# Editing an Antibody Against Hydrogenase Maturation Factor HypA

Target, bacterial HypA: MHEMSITRSIVETVEKEMDRAELTRLDKVRIRVGELTAVEPDVLRFCFETTIKGTRLEGAALDIEEVPLTGRCKDCGNSFRITAFESLCPKCKCTRIERTGGTELDIQSIEAY

Starting antibody Fv, each chain numbered sequentially: VH: EVQLVESGGGLIQPGGSLRLSCAASGFTLSDYDMSWVRQAPGKGLEWVSVIAGEIAKVYADSVKGRFTISRDNSKNTLYLQMSSLRAEDTAVYYCARGIDGALDYWGQGTMVTVSS VL: DIQMTQSPFTLSASVGDRVTITCRASQSIGNKFNWYQQKPGKAPKLLIYAASKLQSGVPSRFSGSESGTDFTLTISSLQPEDFATYYCQQSYIRRSTFGQGTKVEIK

Backbone model:
């Protein structure tokens, strides 16, 4: 359900971008999926393969980059992975953390012919 | 004034990897199709790759699976990541700006030599 | 893929000559066709785009024309700075291709 809705959005966007760039065959879609999205990569791949069957996109690969939940300490600049239960800088123990990754759900690129 | 400056070329062994950079100035790189074109010594021009629109990448068959075109909009810079290099990849590599497929501005090129 | 067959490979000419270079596409490409000039040790320079339109700063002695899949670059009166190699390019599909080049040499 959730992954199928995301898949339909991906396919629609890819087809629009292919038409705008005057491309006719899709080799690969590369997407980023953040940890906070709770998207299951294997489910998303299955939804994609099912949705593109019988279309001009058939046979294209879905390449999923999983992006961990990360932050940067505003006091010392240290970059680290954020756990769900703690938001402390592991280096200086401050609580002033800027989130730097983990919410991505976007198309990074397509390879087409 | 529009300028494109390639860098990162050099001598590399077969099977090696190299990343070329193309720094753009005088225009916003993401507003244009950006291409790599190469020229082997004493030979003609060969189109290598283009990044078109926001996300579309197209490659020549000779480099597909080995080369990756990309850009960093915050640095206004185009890249070509080359891997599994072969002797036949030896060439001057140009970056070029495209309007409707016509390449209206070119850099001066950077030389890549693949030799054992 | 679309092949671009350029002729001649080499052309000897004198200053003042009318020079004609031809390029044939292996299929119909409309006006998605461009001409470039390259001097030794320099990057190519766009001369003609959309088959017949002169790029800004290019002298009016250069012209382009098309007939079906045949494209022609003409230099009406060759100047000393025009001795160079000329390339055609199709831009009909994103997987672009160039002709092999025509070297225009001093006679």

Every structure and outcome here is a computational prediction, not an assay result.

## Step 1: Heavy-chain E54P

Would you expect E54P to help this binder engage the target?

Prediction: Yes, it should help.

In CDR-H2, heavy-chain Glu54 only grazes the target's helix at Glu17 and Arg20, whereas proline settles against Glu17. Removing a negative charge near another, and stiffening the loop, may both contribute. This variant becomes the template, the design on which further edits are made.

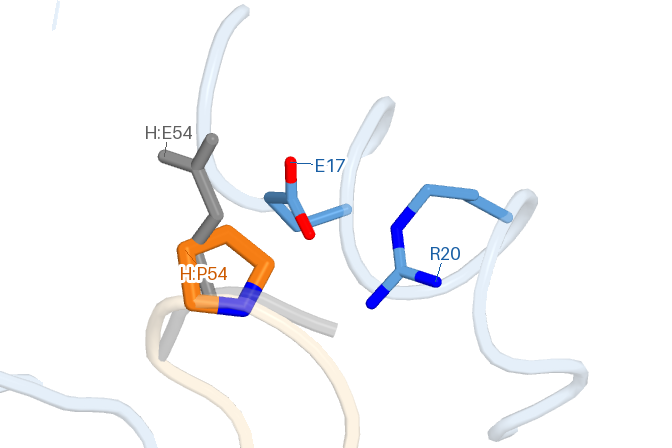
Heavy-chain E54P beside target Glu17 and Arg20, with the old side chain gray, the new one orange and target residues blue. Dashes in these pictures mark polar contacts in a single prediction; the description keeps to bonds found in a majority of the models.

## Step 2: Heavy-chain A56T

Does A56T undermine what the template already does well?

Prediction: Yes, it undermines the modelled binding.

Heavy-chain Ala56 rests against target Ile110. Threonine keeps that contact and adds a hydrogen bond to target Glu17, but heavy-chain Pro54 and Val58 lose their respective contacts with target Glu17 and Tyr113. The branched side chain may displace its neighbors, costing more than the new bond repays.

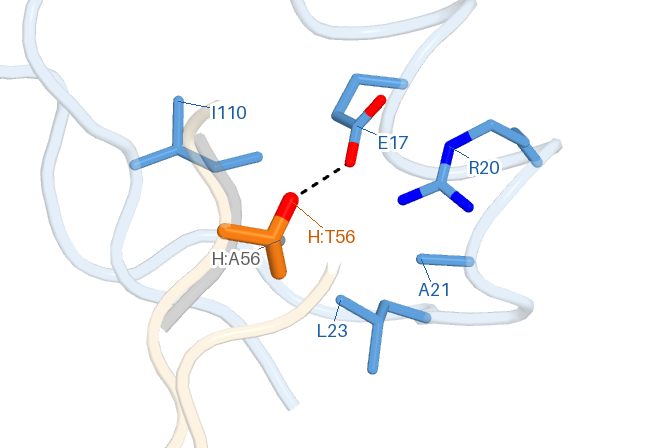
Heavy-chain A56T among target Glu17, Arg20, Ala21, Leu23 and Ile110.

## Step 3: Heavy-chain G53L

With G53L, does the binder become less sticky toward the target?

Prediction: Yes, it is expected to be far less sticky.

Heavy-chain Gly53 only brushes target Arg20. The leucine variant cannot be placed reliably on the target, so it offers no contacts to interpret. Perhaps the loop needs a backbone shape that glycine adopts easily.

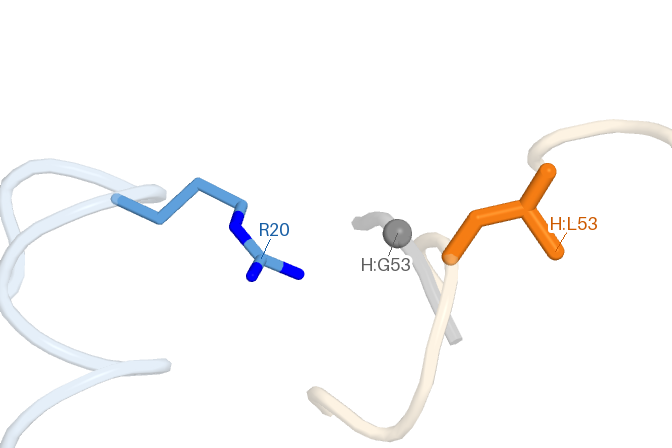
Heavy-chain G53L with target Arg20.

## Step 4: Heavy-chain V58A

Is V58A worth making?

Prediction: Probably not; binding is predicted to fall.

Heavy-chain Val58 nestles against target Leu23, Ala112 and Tyr113, while alanine reaches only Tyr113. Contacts appear elsewhere, including a salt bridge from heavy-chain Lys64 to target Glu111, but apparently cannot make up for leaving this hydrophobic patch underfilled.

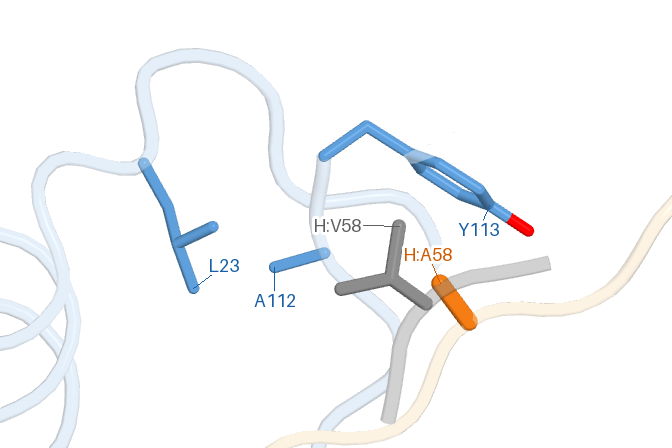
Heavy-chain V58A with target Leu23, Ala112 and Tyr113.

## Step 5: Heavy-chain I55Y

Is binding to the target enhanced by I55Y?

Prediction: No, computed binding is diminished.

Heavy-chain Ile55 lies against target Glu17, Gln108, Ser109 and Ile110, pairing its backbone with that of Ile110. Tyrosine preserves the pairing but trades Gln108 for Ile107, and heavy-chain Val58 parts from target Tyr113. The larger ring may shift how this stretch sits along the target's strand.

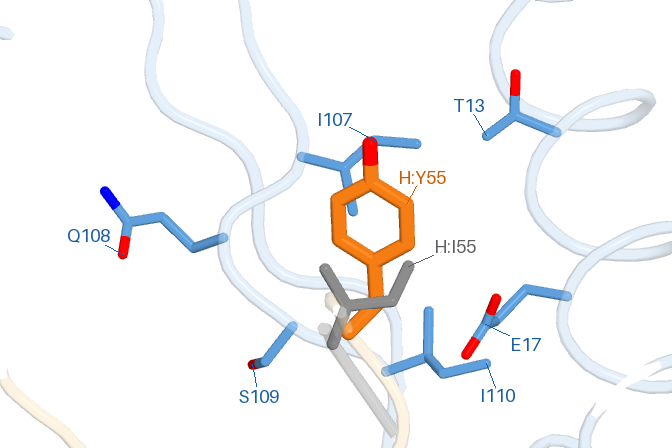
Heavy-chain I55Y with target Thr13, Glu17 and Ile107 through Ile110.

## Step 6: Heavy-chain G98I

Would you expect G98I to help the binder engage HypA?

Prediction: No, modelled engagement seems unaffected.

Heavy-chain position 98 belongs to CDR-H3, a loop that often dominates antibody interfaces. Here neither glycine nor isoleucine makes lasting contact with the target, so the added hydrophobic surface presumably has no partner. The template keeps glycine.

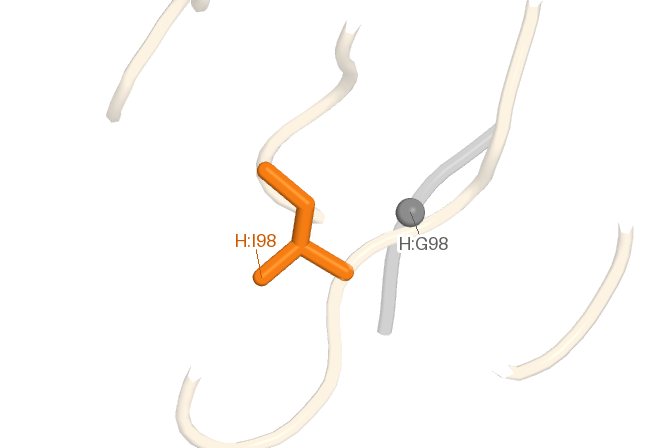
Heavy-chain G98I, with no target residue near enough to draw.

## Step 7: Heavy-chain Y59E

Does Y59E undermine the template's hold on the target?

Prediction: Yes, the hold is expected to weaken.

Heavy-chain Tyr59 leans on target Glu111. Glutamate replaces that contact with a negative charge beside another negative charge, and heavy-chain Lys64 now sits near the similarly positive target Arg25. Lost packing and charge repulsion are plausible causes.

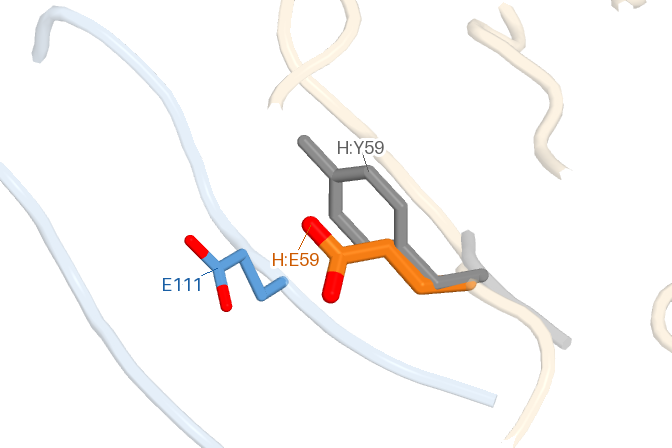
Heavy-chain Y59E with target Glu111.

## Step 8: Heavy-chain G53D

Does G53D leave the binder less sticky?

Prediction: Yes, it is predicted to be much less sticky.

Heavy-chain Gly53 has only a glancing contact with target Arg20. Aspartate might seem a natural partner for that arginine, yet no dependable bound arrangement emerges. Since leucine fares similarly, losing glycine may matter more than the replacement's chemistry.

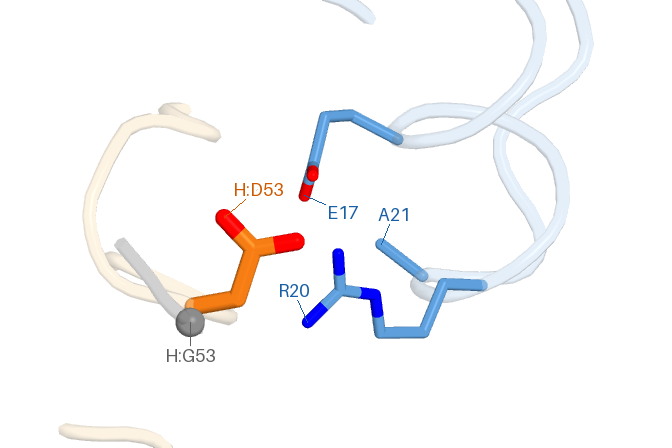
Heavy-chain G53D with target Glu17, Arg20 and Ala21.

## Step 9: Heavy-chain A52L

What about A52L: is it worthwhile?

Prediction: Probably, yes. A gain in binding is predicted.

Heavy-chain Ala52 hydrogen-bonds through its backbone to target Arg20. Leucine keeps this bond and also reaches target Ala21 and Leu23, where the helix gives way to a loop. Covering those nonpolar side chains likely explains the gain. A52L joins E54P in the template.

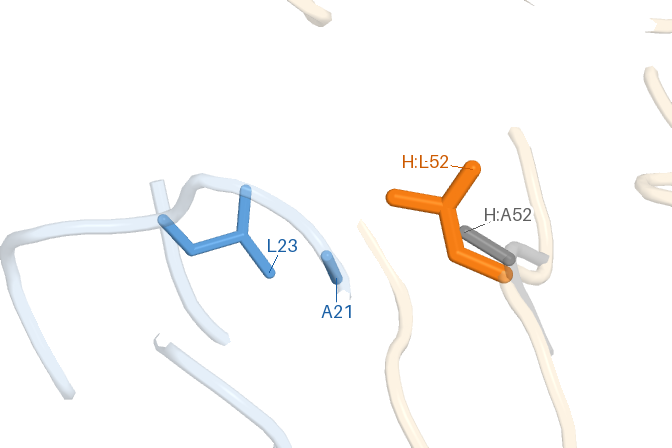
Heavy-chain A52L with target Ala21 and Leu23.

## Step 10: Heavy-chain K57V

Does K57V enhance binding to the target?

Prediction: Yes, computed binding is enhanced.

Heavy-chain Lys57 touches target Ser109 and pairs backbone to backbone with target Ile110 and Ala112. Valine retains all this and adds contact with target Glu111. Its branched side chain also favors an extended strand, which may steady the pairing. The template takes on K57V.

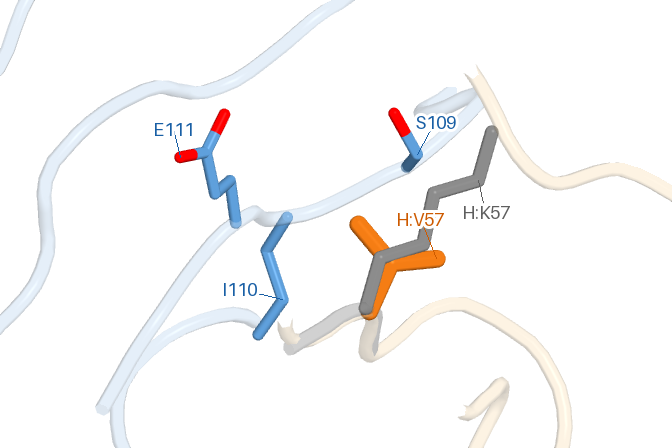
Heavy-chain K57V with target Ser109, Ile110 and Glu111.

## Step 11: Light-chain R94Q

Would you expect R94Q to help engagement?

Prediction: No, predicted engagement stays about the same.

In CDR-L3, light-chain Arg94 hydrogen-bonds to the backbone of target Ala21 and lies against target Leu23. Glutamine does both as well, suggesting that the positive charge is dispensable here. The template retains arginine.

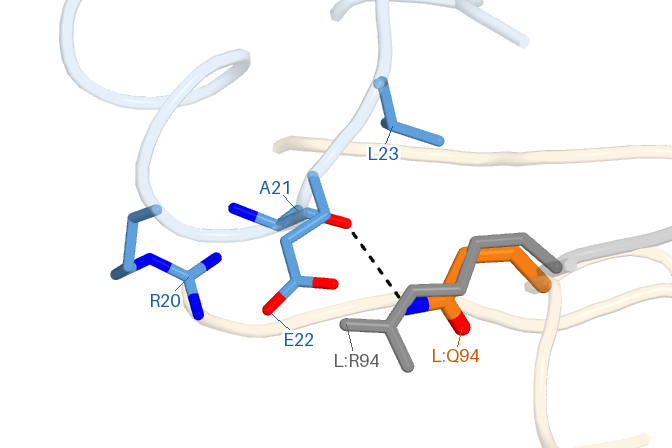
Light-chain R94Q with target Arg20, Ala21, Glu22 and Leu23.

## Step 12: Heavy-chain G53Y

Does G53Y undermine what the template does well?

Prediction: Yes, it undermines the expected binding.

Where heavy-chain Gly53 skims target Arg20, Tyr53 forms a backbone hydrogen bond to it. However, heavy-chain Leu52 loses its own bond to Arg20 and its contacts with target Ala21 and Leu23, suggesting a rearranged loop. Tyrosine costs less here than the smaller leucine or aspartate, so bulk alone cannot explain the pattern.

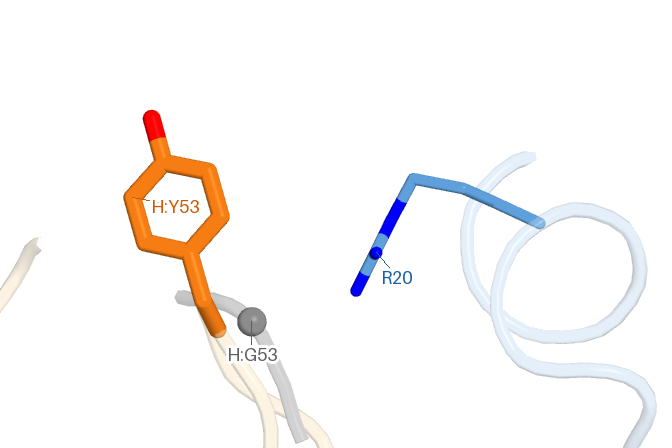
Heavy-chain G53Y with target Arg20.

## Step 13: Heavy-chain G53S

With G53S, does the binder become less sticky?

Prediction: Yes, it is modelled as less sticky.

Like glycine, heavy-chain Ser53 hardly meets the target, grazing Arg20 and now Glu17. Yet heavy-chain Leu52 again loses its backbone hydrogen bond to target Arg20. That so small a side chain has this effect points toward a need for glycine's backbone freedom.

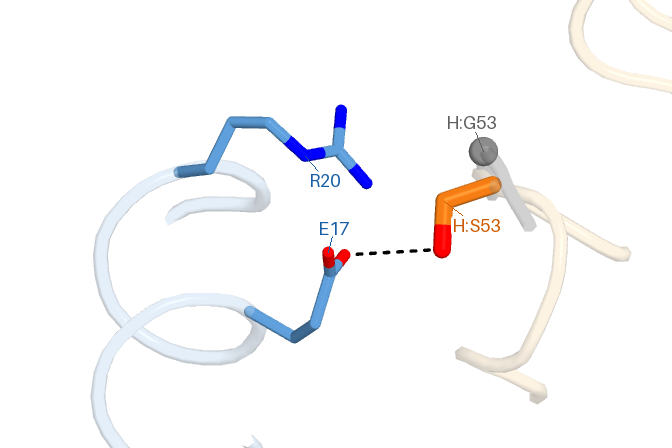
Heavy-chain G53S with target Glu17 and Arg20.

## Step 14: Heavy-chain A56W

Is A56W worth making?

Prediction: Probably not; binding is predicted to fall sharply.

Heavy-chain Ala56 fits against target Ile110, between binder residues that pair with the target's backbone. With tryptophan, the binder's placement becomes too uncertain to read contacts from. Taken with the milder setback from threonine, this suggests a space with little room beyond a methyl group.

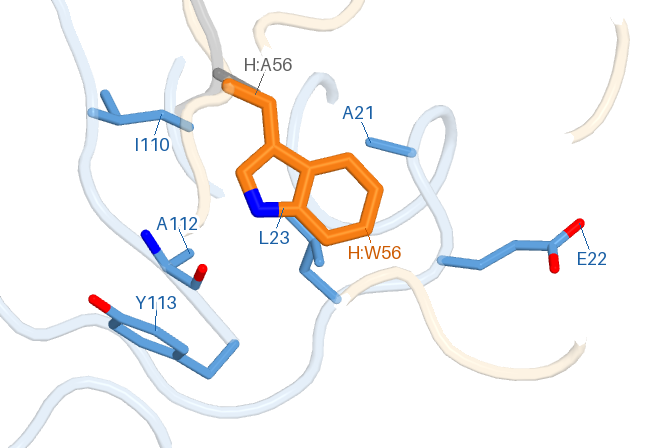
Heavy-chain A56W laid onto the template's pose, with target residues including Ala21, Leu23, Ile110 and Ala112.

## Step 15: Heavy-chain P54L

Is binding enhanced by P54L?

Prediction: No, predicted binding is diminished.

Heavy-chain Pro54 sits against target Glu17. Leucine, like the original glutamate, merely brushes Glu17 and Arg20, and heavy-chain Ile55 loses contact with target Ser109. Because leucine is also uncharged, proline's advantage probably involves its shape and rigidity, beyond the removal of charge. Proline stays.

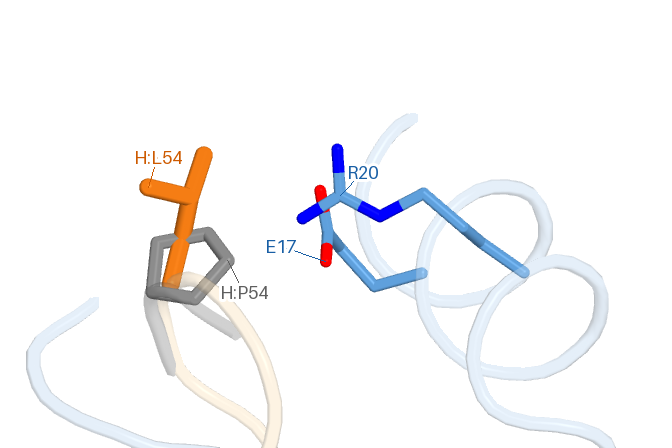
Heavy-chain P54L with target Glu17 and Arg20.

## The resulting design

The best design carries heavy-chain A52L+E54P+K57V. It is predicted to bind far better than the starting antibody, and its interface is modelled with confidence.

Its sequence: VH: EVQLVESGGGLIQPGGSLRLSCAASGFTLSDYDMSWVRQAPGKGLEWVSVILGPIAVVYADSVKGRFTISRDNSKNTLYLQMSSLRAEDTAVYYCARGIDGALDYWGQGTMVTVSS VL: DIQMTQSPFTLSASVGDRVTITCRASQSIGNKFNWYQQKPGKAPKLLIYAASKLQSGVPSRFSGSESGTDFTLTISSLQPEDFATYYCQQSYIRRSTFGQGTKVEIK

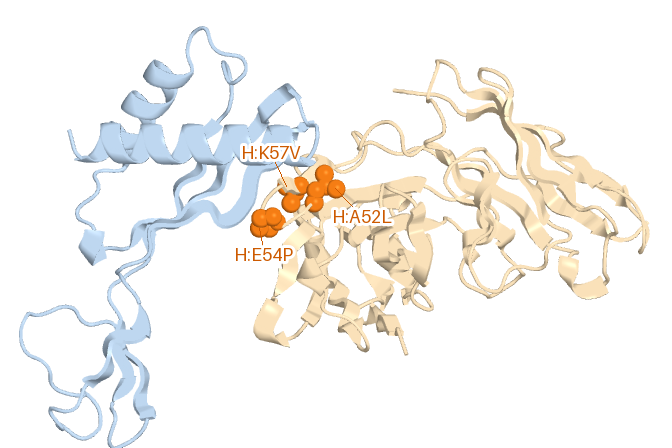
The whole final complex, with the target pale blue, the binder pale orange and the side chains of heavy-chain A52L+E54P+K57V as orange spheres.

## What does HypA want from a binder?

The predictions favor a CDR-H2 that runs along the target's strand, with heavy-chain Ile55 and Val57 pairing backbones with target Ile110, and Val57 also with Ala112. Branched nonpolar side chains suit both positions. Heavy-chain Leu52 and Val58 supply enough hydrophobic bulk to reach target Leu23, while heavy-chain Tyr59 lies against target Glu111. At light-chain position 94, either arginine or glutamine supplies the hydrogen bond to target Ala21.

Loop shape appears to matter too: the heavy chain does best with glycine at 53, proline at 54 and a small alanine at 56. On that chain, the predictions argue against replacing Gly53 or Pro54, enlarging Ala56, putting tyrosine at 55, shrinking Val58, or placing a negative charge at 59. They also disfavor a new hydrogen bond that comes at the expense of neighboring contacts.